Client: A glutamate stands out in this site, a charged residue amid the leucine, isoleucine and valines of one helix. The target is nucleoid-associated protein B9S32_16085, from Verrucomicrobiota.

Target sequence: MNVMKMMKQAQELQAKAQKLQAELAAREYTAEAAGGMVKAVATGDGTLVSLKLDPSIVKEGEAEMLEDLIVTAVREAVDKGKDEAQKEMGKLTAGLGLPGF

Starting minibinder, 64 residues: SPEDLTEEERAALGLAGMLLAEILMDLGADDEEVDRYFDRFSKYPPFTPEIRAEVRREWRRARR

Structure prediction before any mutation:
């Protein structure tokens, strides 16, 4: 109907989406295993930025057990960020594409 | 949870191996211990034989 207004709205959506995507990619998400003795932090784009281990689990644990705990914490941190980013981006597009109020 | 790892999860686990190796060295682990734990994670991207060798050289250089 009003093509110029629609084009401006599309430009504004694109700018909002780019800004939101950059913000979400920079957010950090923490996950833990073994009661907090393994802590992983990942960004919203899936980059692992921190791994912290309690020295007791490193010195007293077996290699296979430590590997499993690290995998658990890292996967959870990465998945949290990816799931939240998808959810937040979905809110943006749903708010603009739904006339069914 | 699904047993399939996504590409992002696999890349994160590769980096986790490098961070683990650094933590072990800070805790006084010898080269054999560090290599054993790193080998468990170096199956993930981006580790080629060349990248693994360079990472190990950097660790040993840092430890003198």
């Amino acid at each position: 109907m009003n093509v110029m207004k629609m084009m401006k709205q599309a430009q504004e959506l694109q700018a909002k989406a780019q800004k939101l995507q950059a913000e979400l990619a920079a957010r950090e998400y923490t996950a833990e295993a073994a009661g907090g003795m393994v802590k992983a932090v990942a960004t919203g784009d899936g980059t692992l930025v921190s791994l912290k281990l309690d020295p007791s689990i490193v010195k007293e644990g077996e290699a296979e057990m430590l590997e499993d705990l690290i995998v658990t914490a890292v996967r959870e941190a990465v998945d949290k960020g990816k799931d939240e980013a998808q959810k937040e981006m979905g809110k943006l597009t749903a708010g603009l594409g739904l006339p069914g109020f | 949870s699904p047993e399939d790892l996504t590409e992002e999860e696999r890349a994160a686990l590769g980096l986790a191996g490098m961070l683990l190796a650094e933590i072990l060295m800070d805790l006084g682990a010898d080269d054999e211990e560090v290599d054993r734990y790193f080998d468990r994670f170096s199956k993930y991207p981006p580790f080629t034989p060349e990248i693994r060798a360079e990472v190990r050289r950097e660790w040993r250089r840092a430890r003198r």

How do the two meet?

Consultant: The structures and outcomes here are all computed, so every verdict rests on a prediction and none on a measurement. That glutamate is target E67, and it forms salt bridges with R40 and K43 on the binder's second helix. Nearby, binder F41 lies against target E67 and I70, and binder Y37 against target A63 and L66. The binder's first helix lays leucines and an isoleucine across a hydrophobic surface that includes target L48, L51, L53, V58, I70 and V71.

Client: What happens with E9→D and F41→L in the binder?

Consultant: Predicted affinity decreases sharply. In the starting design, first-helix E9 forms a salt bridge with target R75 and touches V78, while F41 covers target E67 and I70. Both side chains become smaller, and the mutant cannot be placed reliably on the target, so their effects can't be separated.

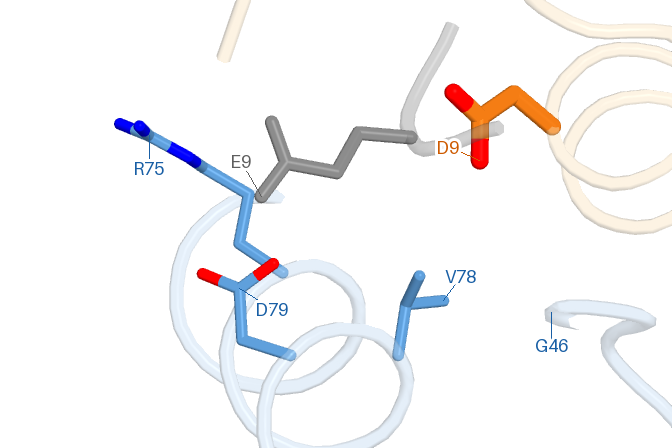
E9→D overlaid on the earlier pose near target G46, R75, V78 and D79, with the old side chain gray, the new one orange and target residues blue. These views use one predicted model apiece and draw its polar contacts as dashes; only those that persist from model to model count as bonds in the text.

Client: And L24→N with L27→N, both on the first helix?

Consultant: This mutant is predicted to bind far more weakly than the start. Binder L27 rests on target P55 and V58, and L24 grazes V58. With the asparagines, no dependable complex emerges. Polar amides probably make poor partners for that nonpolar patch.

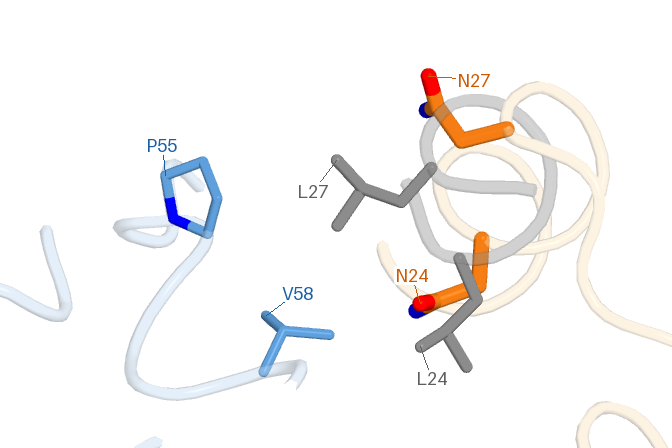
L27→N and L24→N overlaid on the earlier pose, beside target P55 and V58.

Client: How about I23→V and K43→I?

Consultant: There is a large decrease in predicted affinity. Valine shortens a first-helix side chain that reaches target L51 and L53, and isoleucine cannot keep K43's salt bridge to target E67. Either loss could matter, but the new arrangement is too uncertain to tell.

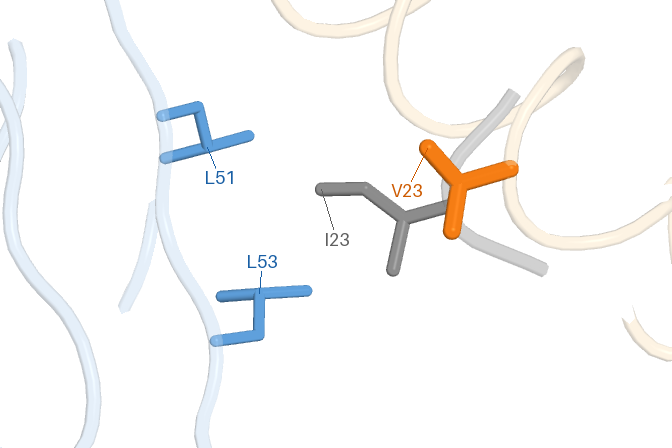
I23→V superimposed on the earlier pose, with target L51 and L53.

Client: What do L5→Y and L19→K do?

Consultant: Predicted affinity increases, and this mutant becomes the running best. In the binder's opening loop, Y5 keeps the leucine's contact with target R75 and adds V71. On the first helix, K19 still meets target L48 and L51 and also reaches V49 and S50 in the strand. Lysine's long hydrocarbon stem can plausibly stand in for leucine while its charge stays in water. The changes arrive together, so neither gets sole credit.

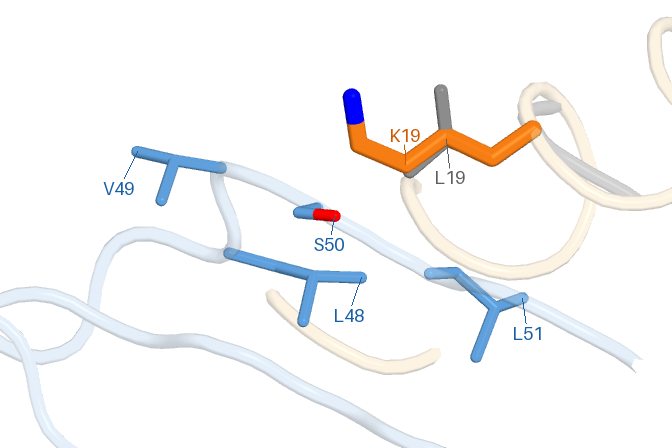
L19→K beside target L48, V49, S50 and L51.

Client: Keeping Y5 and K19, what about L15→K and E22→I?

Consultant: The pair is predicted to bind much more weakly, with no trustworthy placement. Both positions are on the first helix, where L15 contacts target L48 and E22 has no regular partner. The mutant adds a positive charge and removes a negative one, but the contacts don't reveal what causes the drop.

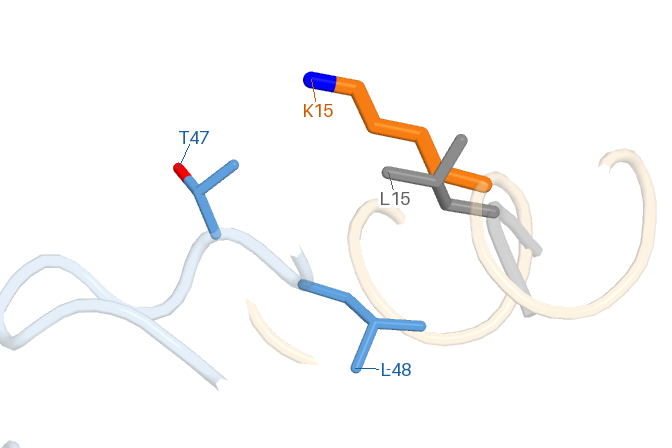
L15→K overlaid on the earlier pose, near target T47 and L48.

Client: Suppose L15→K comes with E9→L and P45→K.

Consultant: That mutant is predicted to bind more tightly, and all three changes pass into the running best. Binder L9 gives up the salt bridge to target R75 but still lies against it, and no longer puts a negative charge near target D79. K15 keeps the contact with target L48, while K45, in a loop, has no lasting partner. Elsewhere, binder Y44 gains a hydrogen bond to target E67 and settles against E67 and V71, and binder Y5 leaves R75. Less repulsion and the newly engaged tyrosine may both help. Evidently lysine at 15 is acceptable in this company.

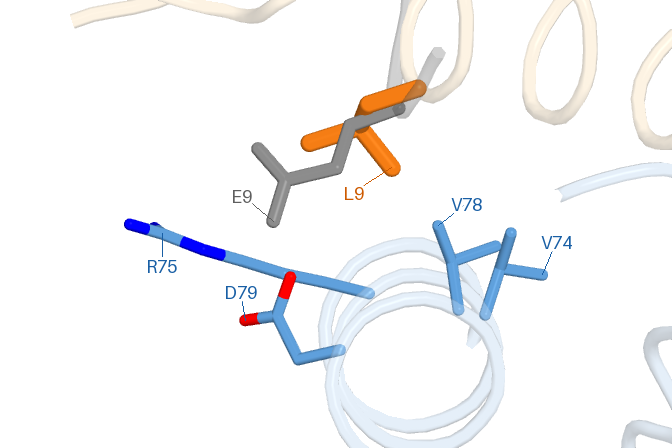
E9→L among target V74, R75, V78 and D79.

Client: From there, how do Y5→F, L20→Y and L27→I fare?

Consultant: Predicted affinity falls steeply, and the binder's position becomes uncertain. In the running best, Y5 touches target V71, first-helix L20 sits on target I70, and L27 meets target P55, V58 and K59. Tyrosine may be too bulky at 20, though the lost hydroxyl at 5 or the altered branching at 27 could also contribute.

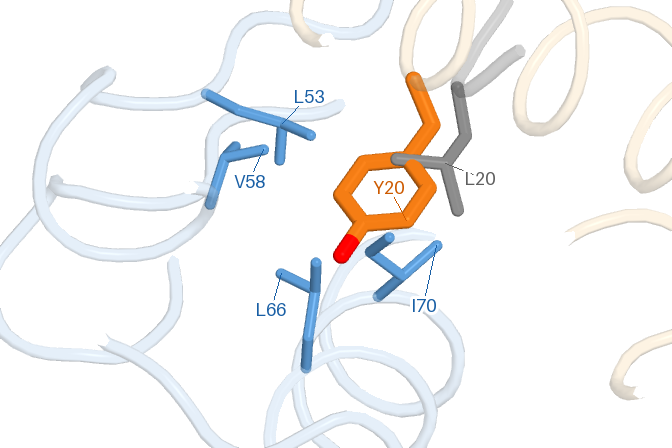
L20→Y set on the earlier pose, with target L53, V58, L66 and I70.

Client: What about E8→L, L20→F and L27→M?

Consultant: Much weaker binding is predicted, without a reliable structure. First-helix E8 only brushes target D45 and G46, whereas the two leucines have firmer contacts, at target I70 and around P55. A ring at 20 is again a suspect, as is the more flexible methionine at 27.

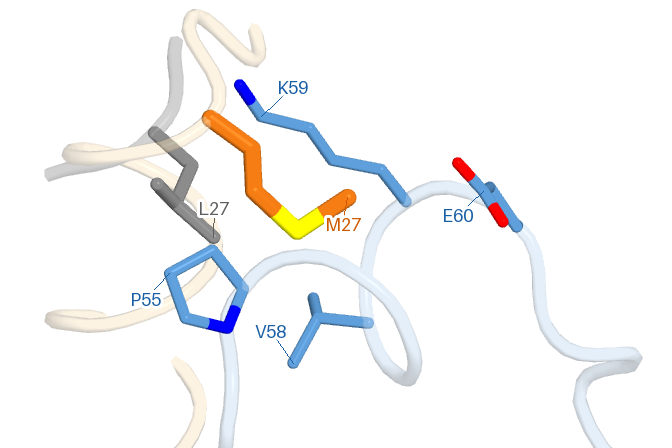
L27→M overlaid on the earlier pose, beside target P55, V58, K59 and E60.

Client: Take K19→Y, Y37→A and F41→L.

Consultant: Predicted affinity decreases. Binder Y19 retains the lysine's contacts with target L48, S50 and L51, and adds V49, including a hydrogen bond to its backbone. On the second helix, however, A37 loses target A63 and L66, and L41 loses target E67 and I70. Removing those rings seems to cost more than any gain along the strand.

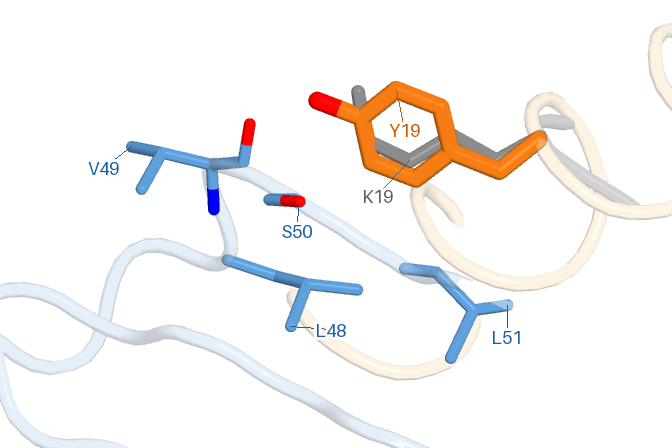
K19→Y alongside target L48, V49, S50 and L51.

Client: And I23→F, Y37→L and R40→M?

Consultant: This mutant is predicted to bind far more weakly, and it sits differently on the target. Binder residue 23 moves from target L53 to R75 and V78. Residue 37 leaves target A63 and L66 and merely skims L48, while residue 40 abandons its salt bridge with target E67 for L48, V49 and S50. Such distant new partners suggest that the original fit is disrupted.

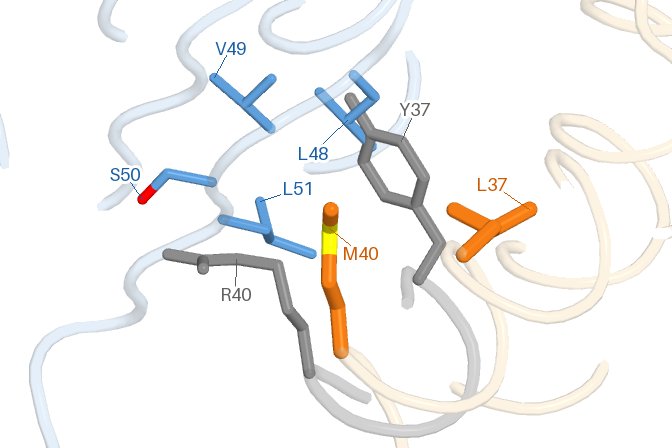
R40→M and Y37→L near target L48, V49, S50 and L51, with the old binder overlaid on the new pose.

Client: What comes of Y5→L with A53→R?

Consultant: A large decrease in predicted affinity. Back as leucine, binder residue 5 loses target V71 and only grazes R75. Residue 53, on the third helix, has no consistent target contact either way. Binder R40 and K43 both lose their salt bridges to target E67, and K43 pairs with target D68 instead. Tyrosine at 5 may help hold the binder in register, although an indirect effect of the arginine is possible.

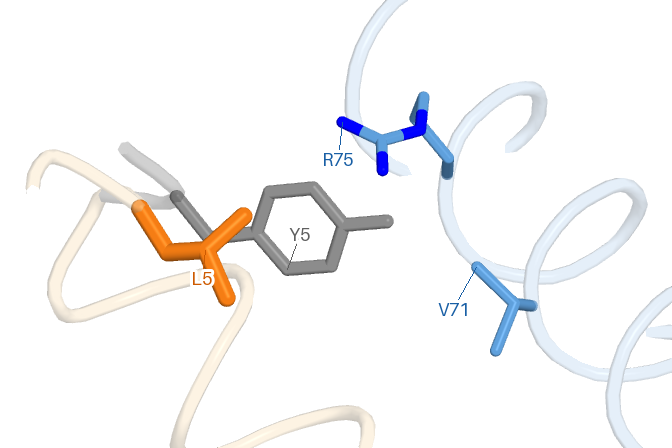
Y5→L next to target V71 and R75.

Client: How does the binder take E8→K, L9→A and L20→W?

Consultant: It is predicted to bind much more weakly and finds no definite position. The charge reverses near target D45 and G46, alanine trims the side chain lying on target R75, and tryptophan replaces the leucine at target I70. Every mutant with a ring at 20 does badly, which suggests limited room, though each carries other changes.

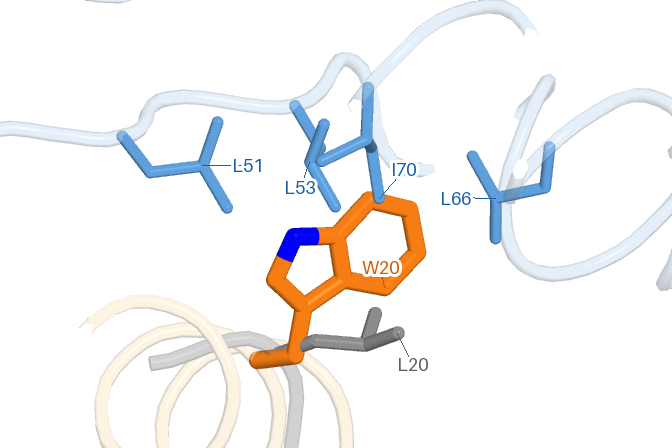
L20→W superimposed on the earlier pose, among target L51, L53, L66 and I70.

Client: What about L13→I, L24→I and F41→M?

Consultant: Predicted affinity drops a long way. First-helix L13 normally nestles against target V71 and V74, L24 is marginal at target V58, and F41 covers target E67 and I70. The replacements are all hydrophobic, yet yield no convincing complex, so shape probably matters. Isoleucine also branches closer to the backbone and favors helices less than leucine does.

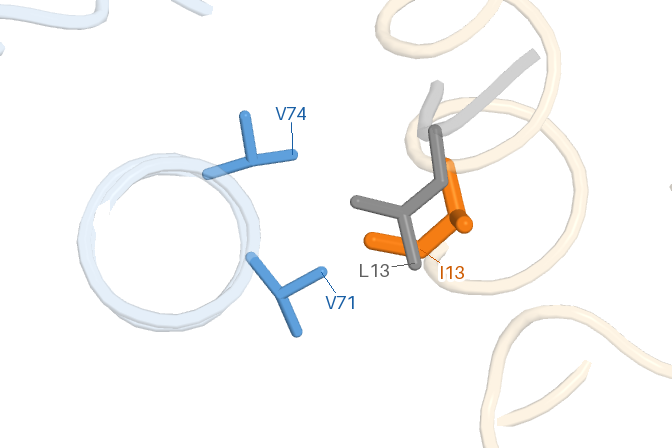
L13→I beside target V71 and V74.

Client: And L13→P, M18→Q and K19→F?

Consultant: Far weaker binding is expected, and the new contacts can't be trusted. Proline lacks the backbone hydrogen a helix needs, so it may distort the first helix just where L13 meets target V71 and V74. Binder M18 has no stable target contact to lose, but replacing K19 also alters what faces the target strand.

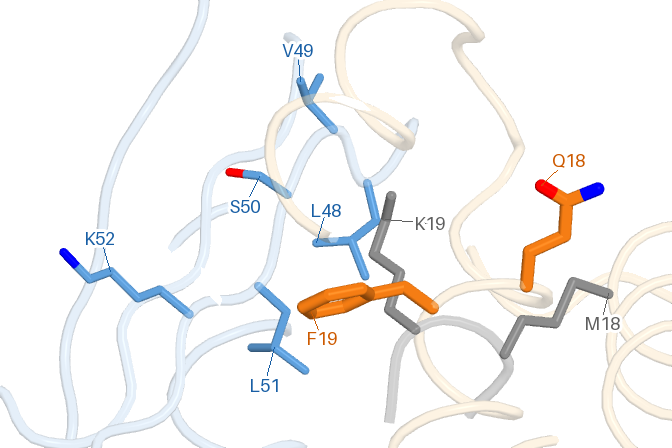
K19→F and M18→Q with target L48, V49, S50, L51 and K52.

Client: What is the effect of R40→K and P49→E?

Consultant: The mutant is predicted to bind more weakly. Binder K40 keeps target A63 but loses arginine's contact with E64 and its salt bridge to E67. Binder residue 49, on the third helix, stays off the interface. Binder F47 picks up target E67 and V71, but L20 and F41 slip off target I70. Arginine's reach and broad charged tip may matter here, although that change isn't isolated.

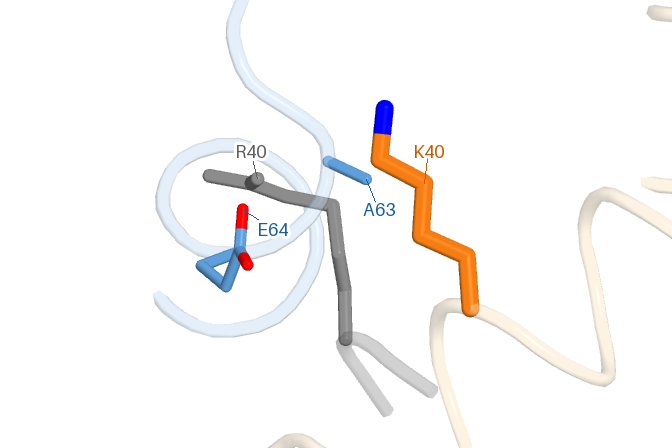
R40→K near target A63 and E64, with the old binder superimposed on the new pose.

Client: How about F41→D with K43→R?

Consultant: Predicted affinity decreases greatly, leaving no clear binding mode. Aspartate removes the ring from target I70 and would put a negative charge beside target E67. That looks more damaging than arginine at 43, which could in principle preserve the salt bridge.

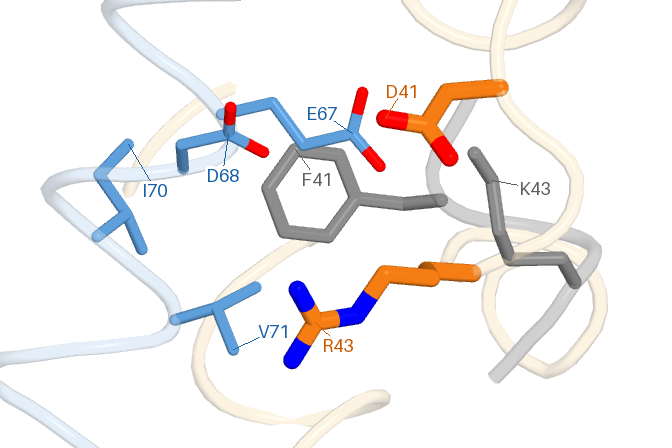
K43→R and F41→D set on the earlier pose, with target E67, D68, I70 and V71.

Client: And Y37→W with F41→L?

Consultant: This pair is predicted to bind far more weakly. Binder W37 keeps target A63 and L66 and spreads to V58, K59 and E60, while binder R36 gains a salt bridge to E60. But L41 touches target A63 and E67 without reaching I70, binder L20 also loses I70, and L27 loses target P55. Extra contacts at the edge apparently don't make up for a loosened hydrophobic center.

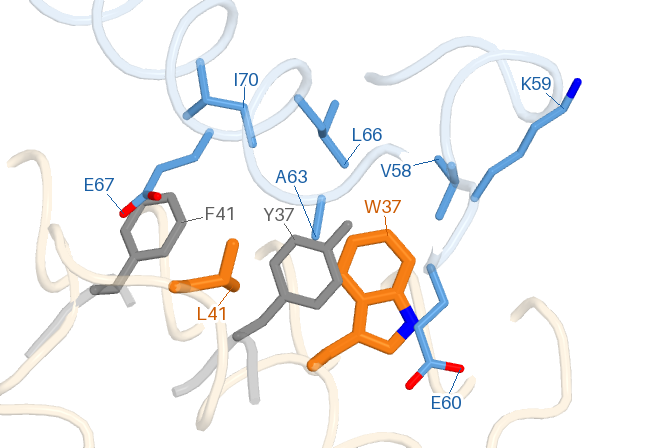
Y37→W and F41→L with target V58, K59, E60, A63, L66, E67 and I70.

Client: What do L24→V, F41→L and Y44→R give?

Consultant: They give a steep decrease in predicted affinity and an unresolved placement. Binder L24 hardly reaches target V58, but the second-helix rings F41 and Y44 both border target E67 and extend to I70 and V71 respectively. Arginine could pair with the glutamate, yet probably can't replace that aromatic cover.

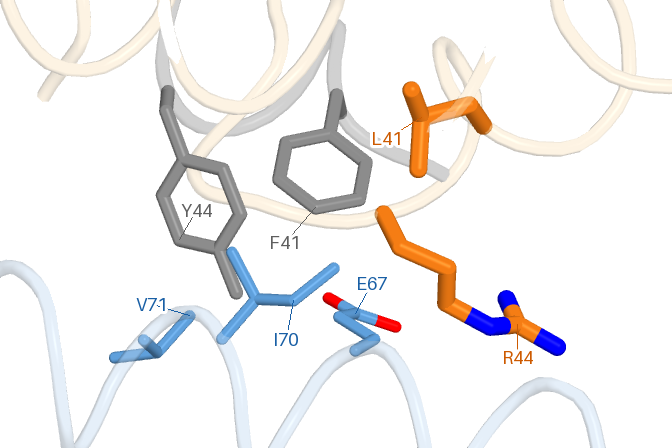
Y44→R and F41→L overlaid on the earlier pose, near target E67, I70 and V71.

Client: What about Y5→E and K19→S?

Consultant: The mutant is predicted to bind much more weakly, with no credible docking. Glutamate puts a charge where tyrosine meets the nonpolar target V71, and serine is probably too short to follow lysine along target L48, S50 and L51. Either could account for the loss.

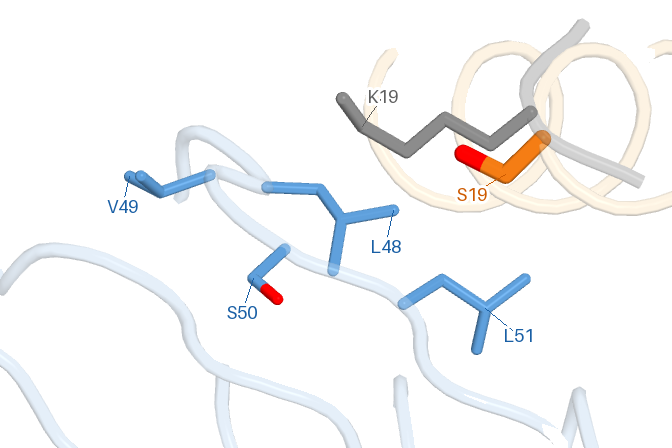
K19→S superimposed on the earlier pose, beside target L48, V49, S50 and L51.

Client: Which design comes out best overall?

Consultant: The one carrying L5→Y, E9→L, L15→K, L19→K and P45→K. It is predicted to bind far more tightly than the start, and its interface is modelled with confidence.

Final sequence: SPEDYTEELRAALGKAGMKLAEILMDLGADDEEVDRYFDRFSKYKPFTPEIRAEVRREWRRARR

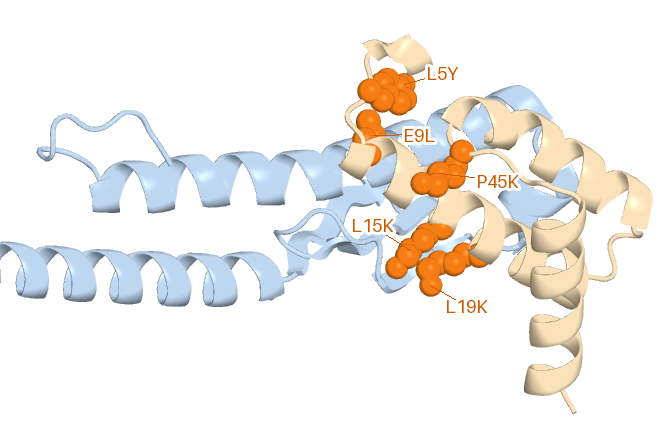
The whole final complex, with the target pale blue, the binder pale orange and side chains that differ from the start as orange spheres.

Client: So what does this target want from a binder?

Consultant: The predictions favor a closely fitted aliphatic face on the first helix: L13 on target V71 and V74, L20 on target I70, I23 on target L53, and L27 on target P55, V58 and K59. Around it, they favor tyrosine at 5 against target V71, leucine at 9 along target R75, and long side chains such as lysine at 15 and 19, by target L48 and the adjoining strand.

On the second helix, they favor surrounding target E67, with salt bridges from R40 and K43, a hydrogen bond from Y44, and the F41 ring spanning across to target I70. Binder Y37 covers target A63 and L66.

They disfavor rings at 20, polar residues at 24 and 27, proline within the first helix, and trading contact with target I70 for contacts at the edge. Every mutant that replaces R40, F41 or K43 also loses predicted affinity. Since all the changes come in combinations, each single-position preference remains an inference.